Client: The target is the YCII-related domain-containing protein from Chloroflexota bacterium: MTTASDPVEAETNQYIYHFAPVRDGFDPESMTPQEVAAAEHHYAYLKAATERGQVLLAGRSLDGDGPALVIIEAESADAARGFMENDPFVAEGVMRASLHPFRAALVRAAD

The starting binder is a nanobody, numbered sequentially along its chain: DVQLQASGGGSVQAGGSLRLSCVASQNINRFISMGWYRQVPGSQRERVALITKAGTDYAGSVEGRFTISRDNAKNSIYLQMNNLKPEDSAVYYCRAFDDGEYWGQGTQVTVSS

In silico complex, binder last:
């Protein structure tokens, strides 16, 4: 039987990752051209993944302090890490990201 | 929620000028970028011009001929199109981007030889 301290990832196909900026002076209100390009690529990457059902939710806090996050389905932690590392925000060096196993304990019904 | 209204299209002869306008229903300072895209039938939309708080960017095919600008007081961006060529004929779309994308209705630009 798997315990909470067991390194086995076995019982979830959901993962969450969240961002922190690489640049100390990062400001979403005054992004560099490189940061804008990465944001555009990041949006396209997540939009395509949402359309195929791999991204369950992507969003950001609007107050400047709270998280920006992406919730995905993946076959394994390695696959989830690959998805996160391929996210243009991460791949183009604008953001660092942290990946965690996740469970959507409650989700409202779809309309 | 965000509505964009593009206007200013029309017909001109090659070498002529047109000015496109795009009015947003919300304060345009909220957007990371705004821009103009164009599409001919059977092709994908292509970016023509982009404006951010950090500057502007243009497709190589329009560099030096087109100028994008913004007027925060009118919640608008503009595309001044000079020295128009027949290959500039397309439907032009305004786009705004923050953490989603919003598109205006197209405005047709037709440039005759």

Consultant: All structures and binding outcomes here are computed, not measured.

Client: True or false: F to Y at position 97 with G to D at position 100, both in CDR3, weakens predicted binding.

Consultant: True, so the starting design remains the baseline. Binder F97 rests against the target's A39, E40 and Y43, while G100 only grazes Y43. The edited binder has no reliable modelled placement, so contacts cannot show which edit is responsible.

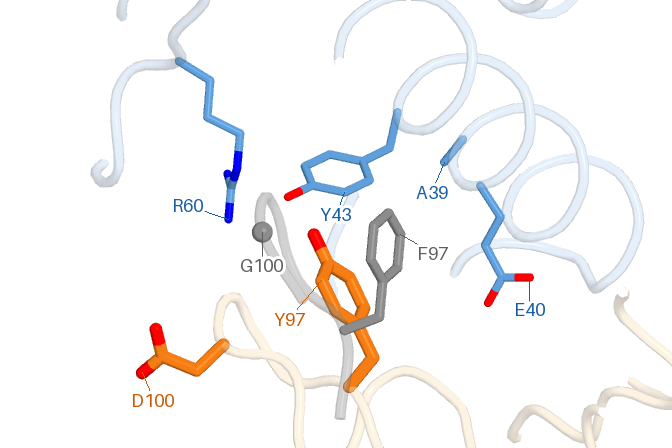
F to Y at position 97 and G to D at position 100, with old side chains gray, new ones orange and target A39, E40, Y43 and R60 blue. These views use one predicted model apiece and draw its polar contacts as dashes; the description keeps to bonds found in a majority of the models.

Client: Does R to K at position 95, in CDR3, undermine the baseline's predicted binding?

Consultant: No, it builds on it and becomes the baseline. Either positive side chain forms a salt bridge with target E40. Binder D57 gains contact with target P33, while binder E101 loses its salt bridge to target K47. The smaller lysine may fit more easily, but this trade doesn't clearly explain the gain.

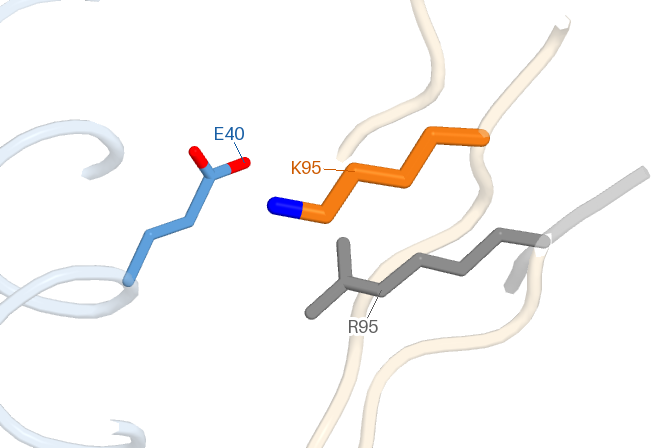
R to K at position 95, beside target E40.

Client: What does F to M at position 97 do to the complex's computed strength?

Consultant: It weakens it. Methionine still meets target E40 and Y43 but loses A39, and binder I32 loses target V36. A flexible chain probably covers this helix less well than a flat ring.

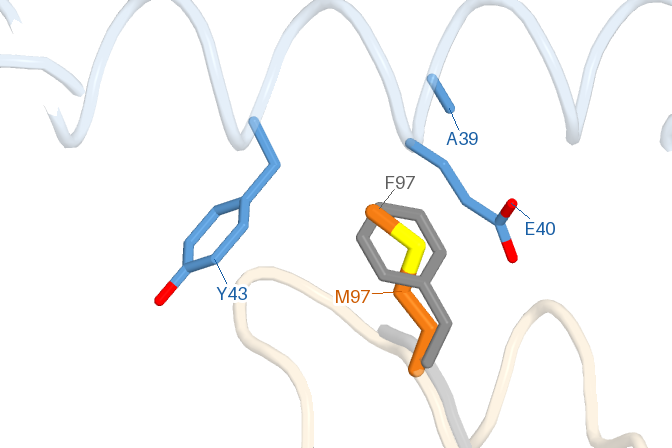
F to M at position 97, with target A39, E40 and Y43.

Client: Tell me whether K to F at position 95 with F to Y at position 97 leaves predicted binding better or worse.

Consultant: Worse. Binder F95 touches target E40 but cannot form a salt bridge. Y97 keeps the same three neighbours, and the binder's framework R47 gains target A37. The lost charge, added bulk or new hydroxyl could each be responsible.

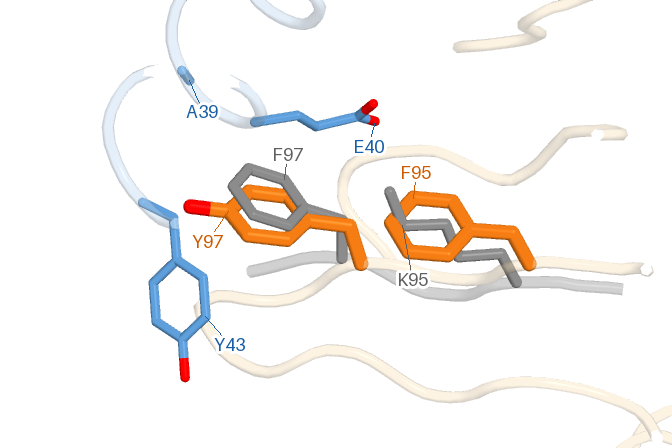
K to F at position 95 and F to Y at position 97, with target A39, E40 and Y43.

Client: What is the expected effect of S to A at position 33, in CDR1, with T to I at position 52, in CDR2?

Consultant: Little effect is expected, and the baseline stays. Hydrogen bonds to target E40 and the M31 backbone disappear with the two hydroxyls. Binder I52 keeps target V36 and adds P33, perhaps compensating, although other nonpolar contacts with those two residues fade.

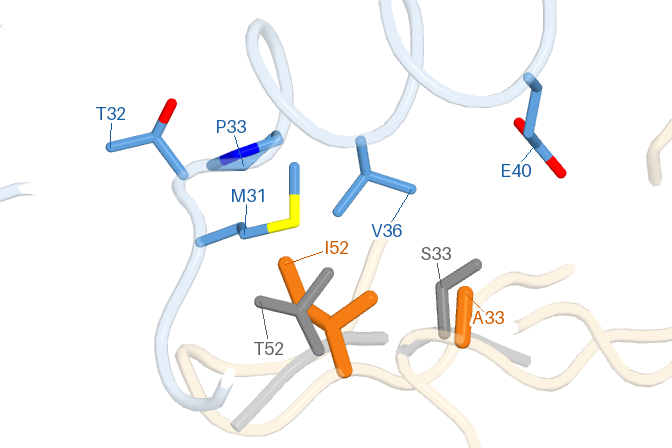
S to A at position 33 and T to I at position 52, with target M31, P33, V36 and E40.

Client: True or false: A to G at position 54, in CDR2, weakens predicted binding.

Consultant: False; it barely shifts, and the baseline stands. Alanine only brushes the target's S30, M31 and T32 loop, and glycine brushes the first two, so there is apparently little to lose.

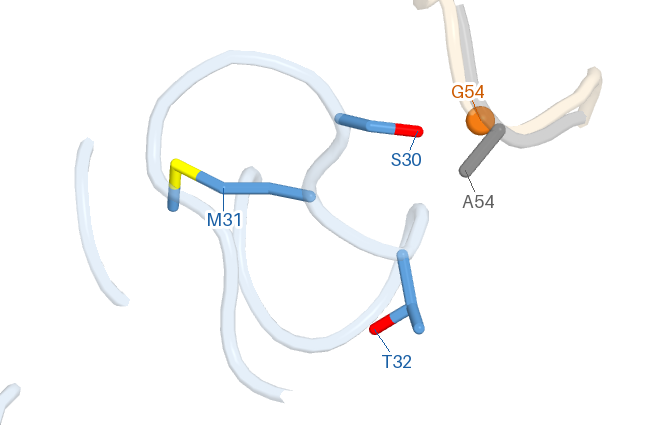
A to G at position 54, beside target S30, M31 and T32.

Client: Does T to F at position 56, in CDR2, with D to Q at position 99, in CDR3, undermine predicted binding?

Consultant: Yes, it does. Binder position 56 hardly reaches target P33 with either side chain. Neutral Q99 stays against target R60 but loses aspartate's salt bridge. That is the likelier cause, though this pair cannot establish it.

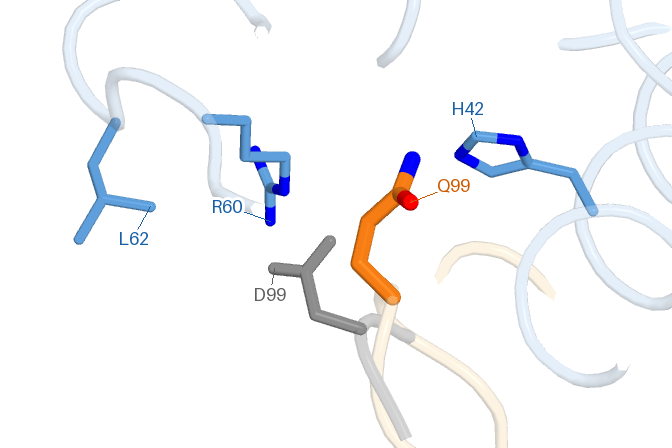
D to Q at position 99, with target H42, R60 and L62.

Client: What does F to R at position 97 do to the complex's modelled strength?

Consultant: It weakens it greatly, leaving no dependable binding arrangement. The ring against target A39, E40 and Y43 gives way to a flexible, charged chain. Despite E40's negative charge, this spot seems to prefer a nonpolar surface.

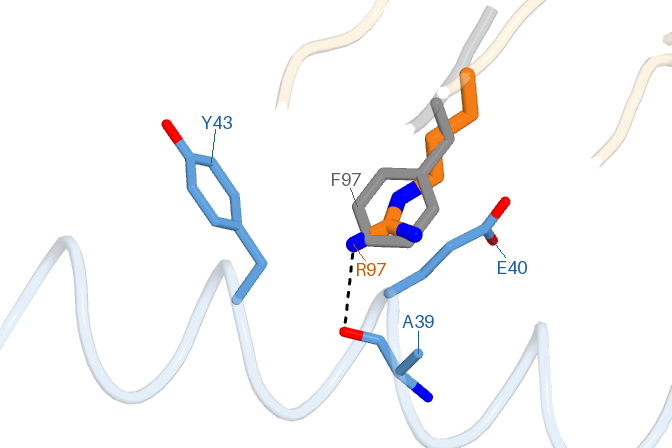
F to R at position 97, with target A39, E40 and Y43.

Client: Is predicted binding better or worse with I to K at position 32, in CDR1, and K to R at position 95?

Consultant: Worse. Binder K32 keeps target M31, loses V36 and brings a positive charge near target R60, which may repel it. Binder R95 retains the salt bridge to target E40 but undoes an earlier gain, so both edits are suspects.

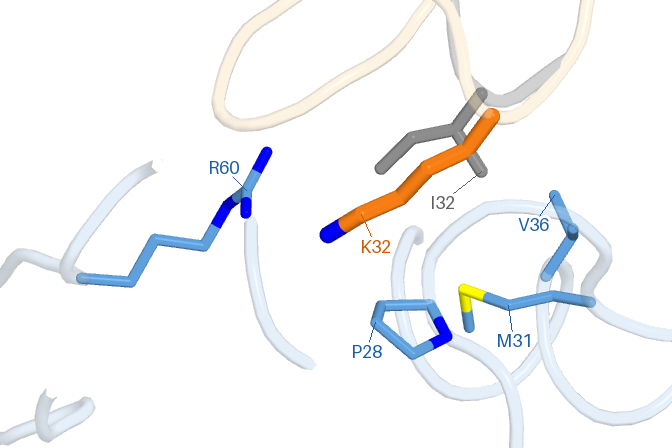
I to K at position 32, with target P28, M31, V36 and R60.

Client: What is the expected effect of D to Q at position 99 alone?

Consultant: It is expected to diminish binding. Glutamine again touches target R60 without a salt bridge. With this edit isolated, the negative charge looks more important than contact alone.

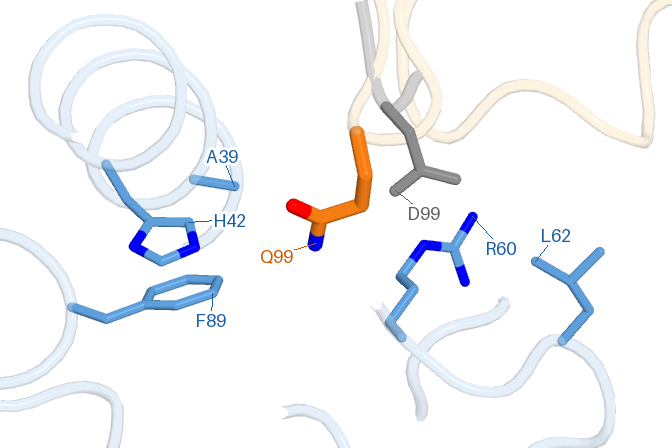
D to Q at position 99, with target A39, H42, R60, L62 and F89.

Client: True or false: D to G at position 99 weakens predicted binding.

Consultant: True. Glycine gives up the salt bridge and merely skims target Y43 and R60. Binder D98 gains a backbone hydrogen bond with R60, apparently too little to replace the charge pair.

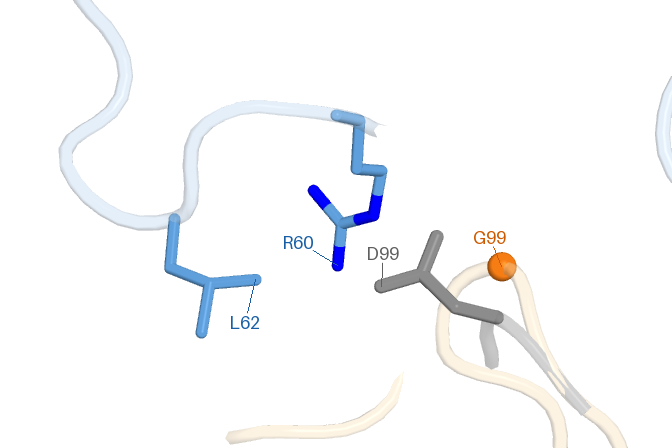
D to G at position 99, with target R60 and L62.

Client: Does T to V at position 52 undermine predicted binding?

Consultant: No, it keeps pace, and the baseline is unchanged. Swapping threonine's hydroxyl for a methyl removes the hydrogen bond to target M31's backbone, keeps V36 and adds P33. As with isoleucine, nonpolar contact seems to offset the lost bond.

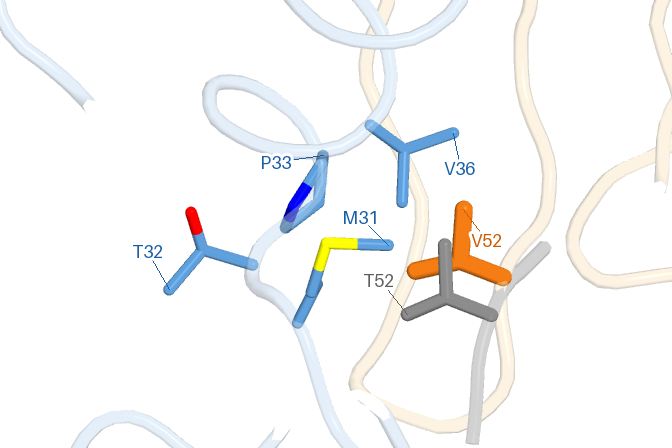
T to V at position 52, with target M31, T32, P33 and V36.

Client: What do I to M at position 32 and A to L at position 54 do to the complex's computed strength?

Consultant: They strengthen it, and both enter the baseline. Binder M32 keeps target M31 but loses V36. L54 sits snugly against target S30, M31 and T32, which alanine hardly reached, and binder T52 gains target P33. Fuller coverage of the loop is a plausible reason, but neither edit is isolated.

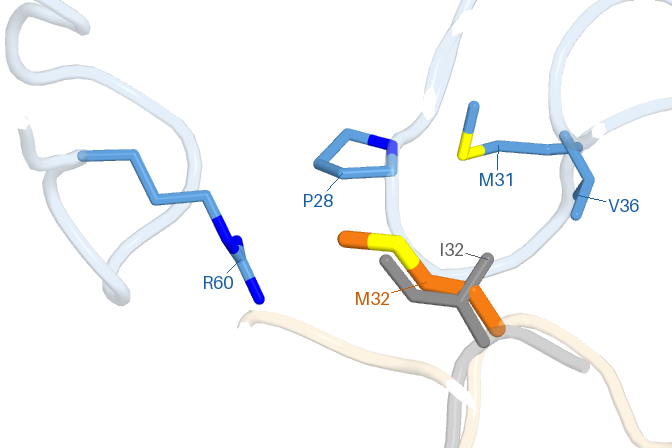
I to M at position 32, with target P28, M31, V36 and R60.

Client: Do D to S at position 98 and E to Y at position 101, both in CDR3, leave predicted binding better or worse?

Consultant: Worse. Binder D98 has no lasting target contact, and serine only grazes target R60. Binder Y101 keeps glutamate's contact with target Y43, adds E40 and hydrogen bonds to its backbone. These added contacts don't explain the decline, though removing two negative charges may matter.

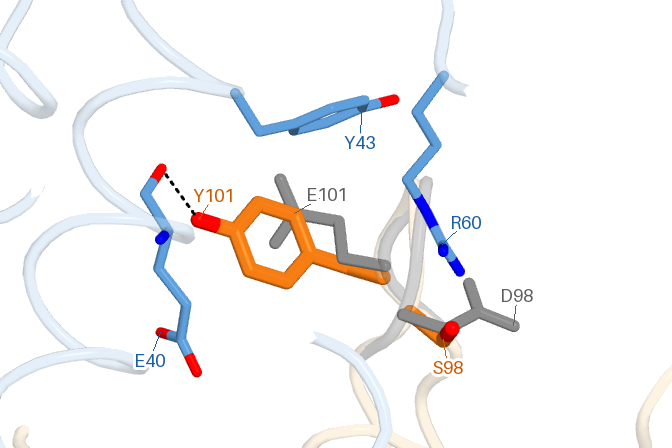
D to S at position 98 and E to Y at position 101, with target E40, Y43 and R60.

Client: What is the expected effect of N to S at position 29, in CDR1, with E to Y at position 101?

Consultant: They are expected to diminish binding. Either side chain at binder position 29 scarcely meets target E29, and Y101 makes the same contacts as in the previous design. Binder K53 gains contact with target E29, but binder R47 loses a salt bridge to target E40, a possible cost.

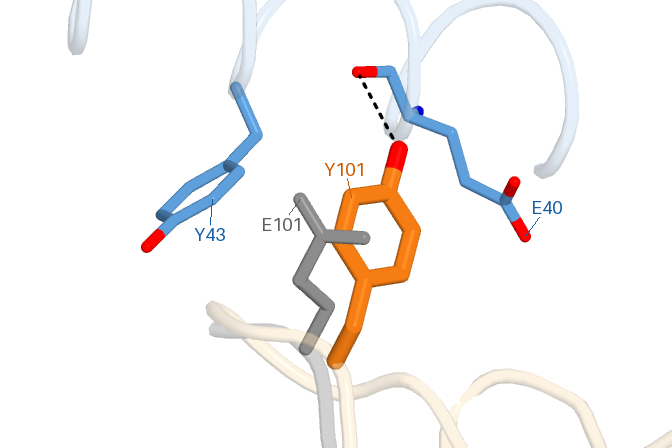
E to Y at position 101, with target E40 and Y43.

Client: True or false: K to G at position 95 with E to Y at position 101 weakens predicted binding.

Consultant: False, it strengthens it, and both edits are kept. Binder positions 95 and 33 lose their salt bridge and hydrogen bond to target E40. Y101 lies against target E40 and Y43, now hydrogen bonding to E40 itself rather than its backbone. Binder D98 gains a salt bridge to target R60, while binder M32 and K53 gain target P28 and E29. Glycine may make room for the tyrosine, but the credit belongs to the pair.

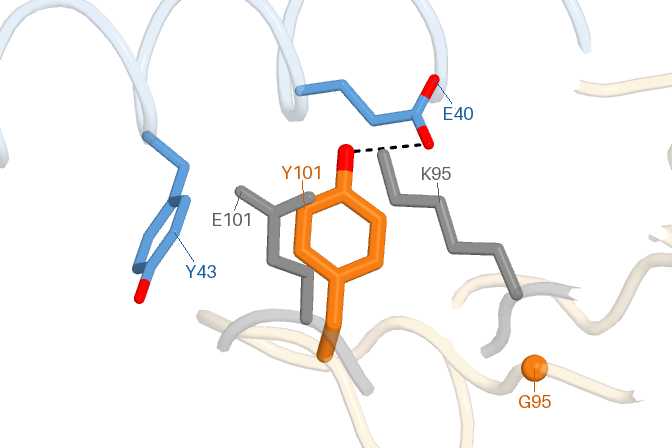
K to G at position 95 and E to Y at position 101, with target E40 and Y43.

Client: Which design is best overall?

Consultant: That one, carrying M32, L54, G95 and Y101. It is predicted to bind far better than the start, with a confidently modelled interface: DVQLQASGGGSVQAGGSLRLSCVASQNINRFMSMGWYRQVPGSQRERVALITKLGTDYAGSVEGRFTISRDNAKNSIYLQMNNLKPEDSAVYYCGAFDDGYYWGQGTQVTVSS

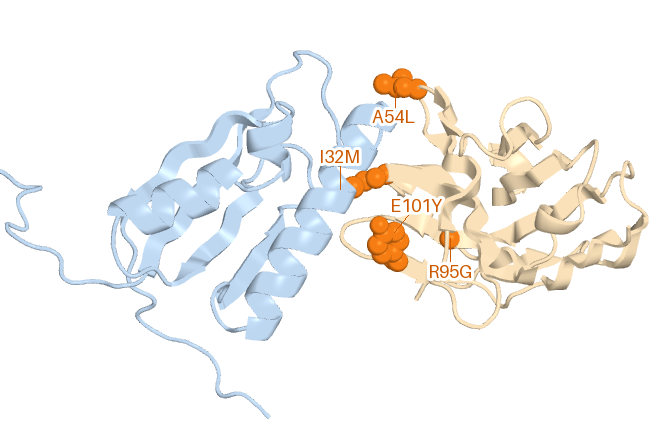
The whole final complex, with the target pale blue, the binder pale orange and side chains that differ from the start as orange spheres.

Client: What does this target want from a binder?

Consultant: The predictions favor F97 against the target's A39, E40 and Y43, and negative charge facing target R60, from D99 and, in the best design, D98. Target E40 pairs with binder R47 and Y101, though that tyrosine is favored only alongside G95. Nonpolar M32 and L54 together cover the target's loop around M31, while binder L50 and T52 cover target P33 and V36. Position 52 also tolerates valine.

The predictions argue against methionine or especially arginine at binder position 97, and against losing the charge at 99. Lysine at 32, aromatic bulk at 95 and tyrosine at 97 are also doubtful, though each appears only in paired edits.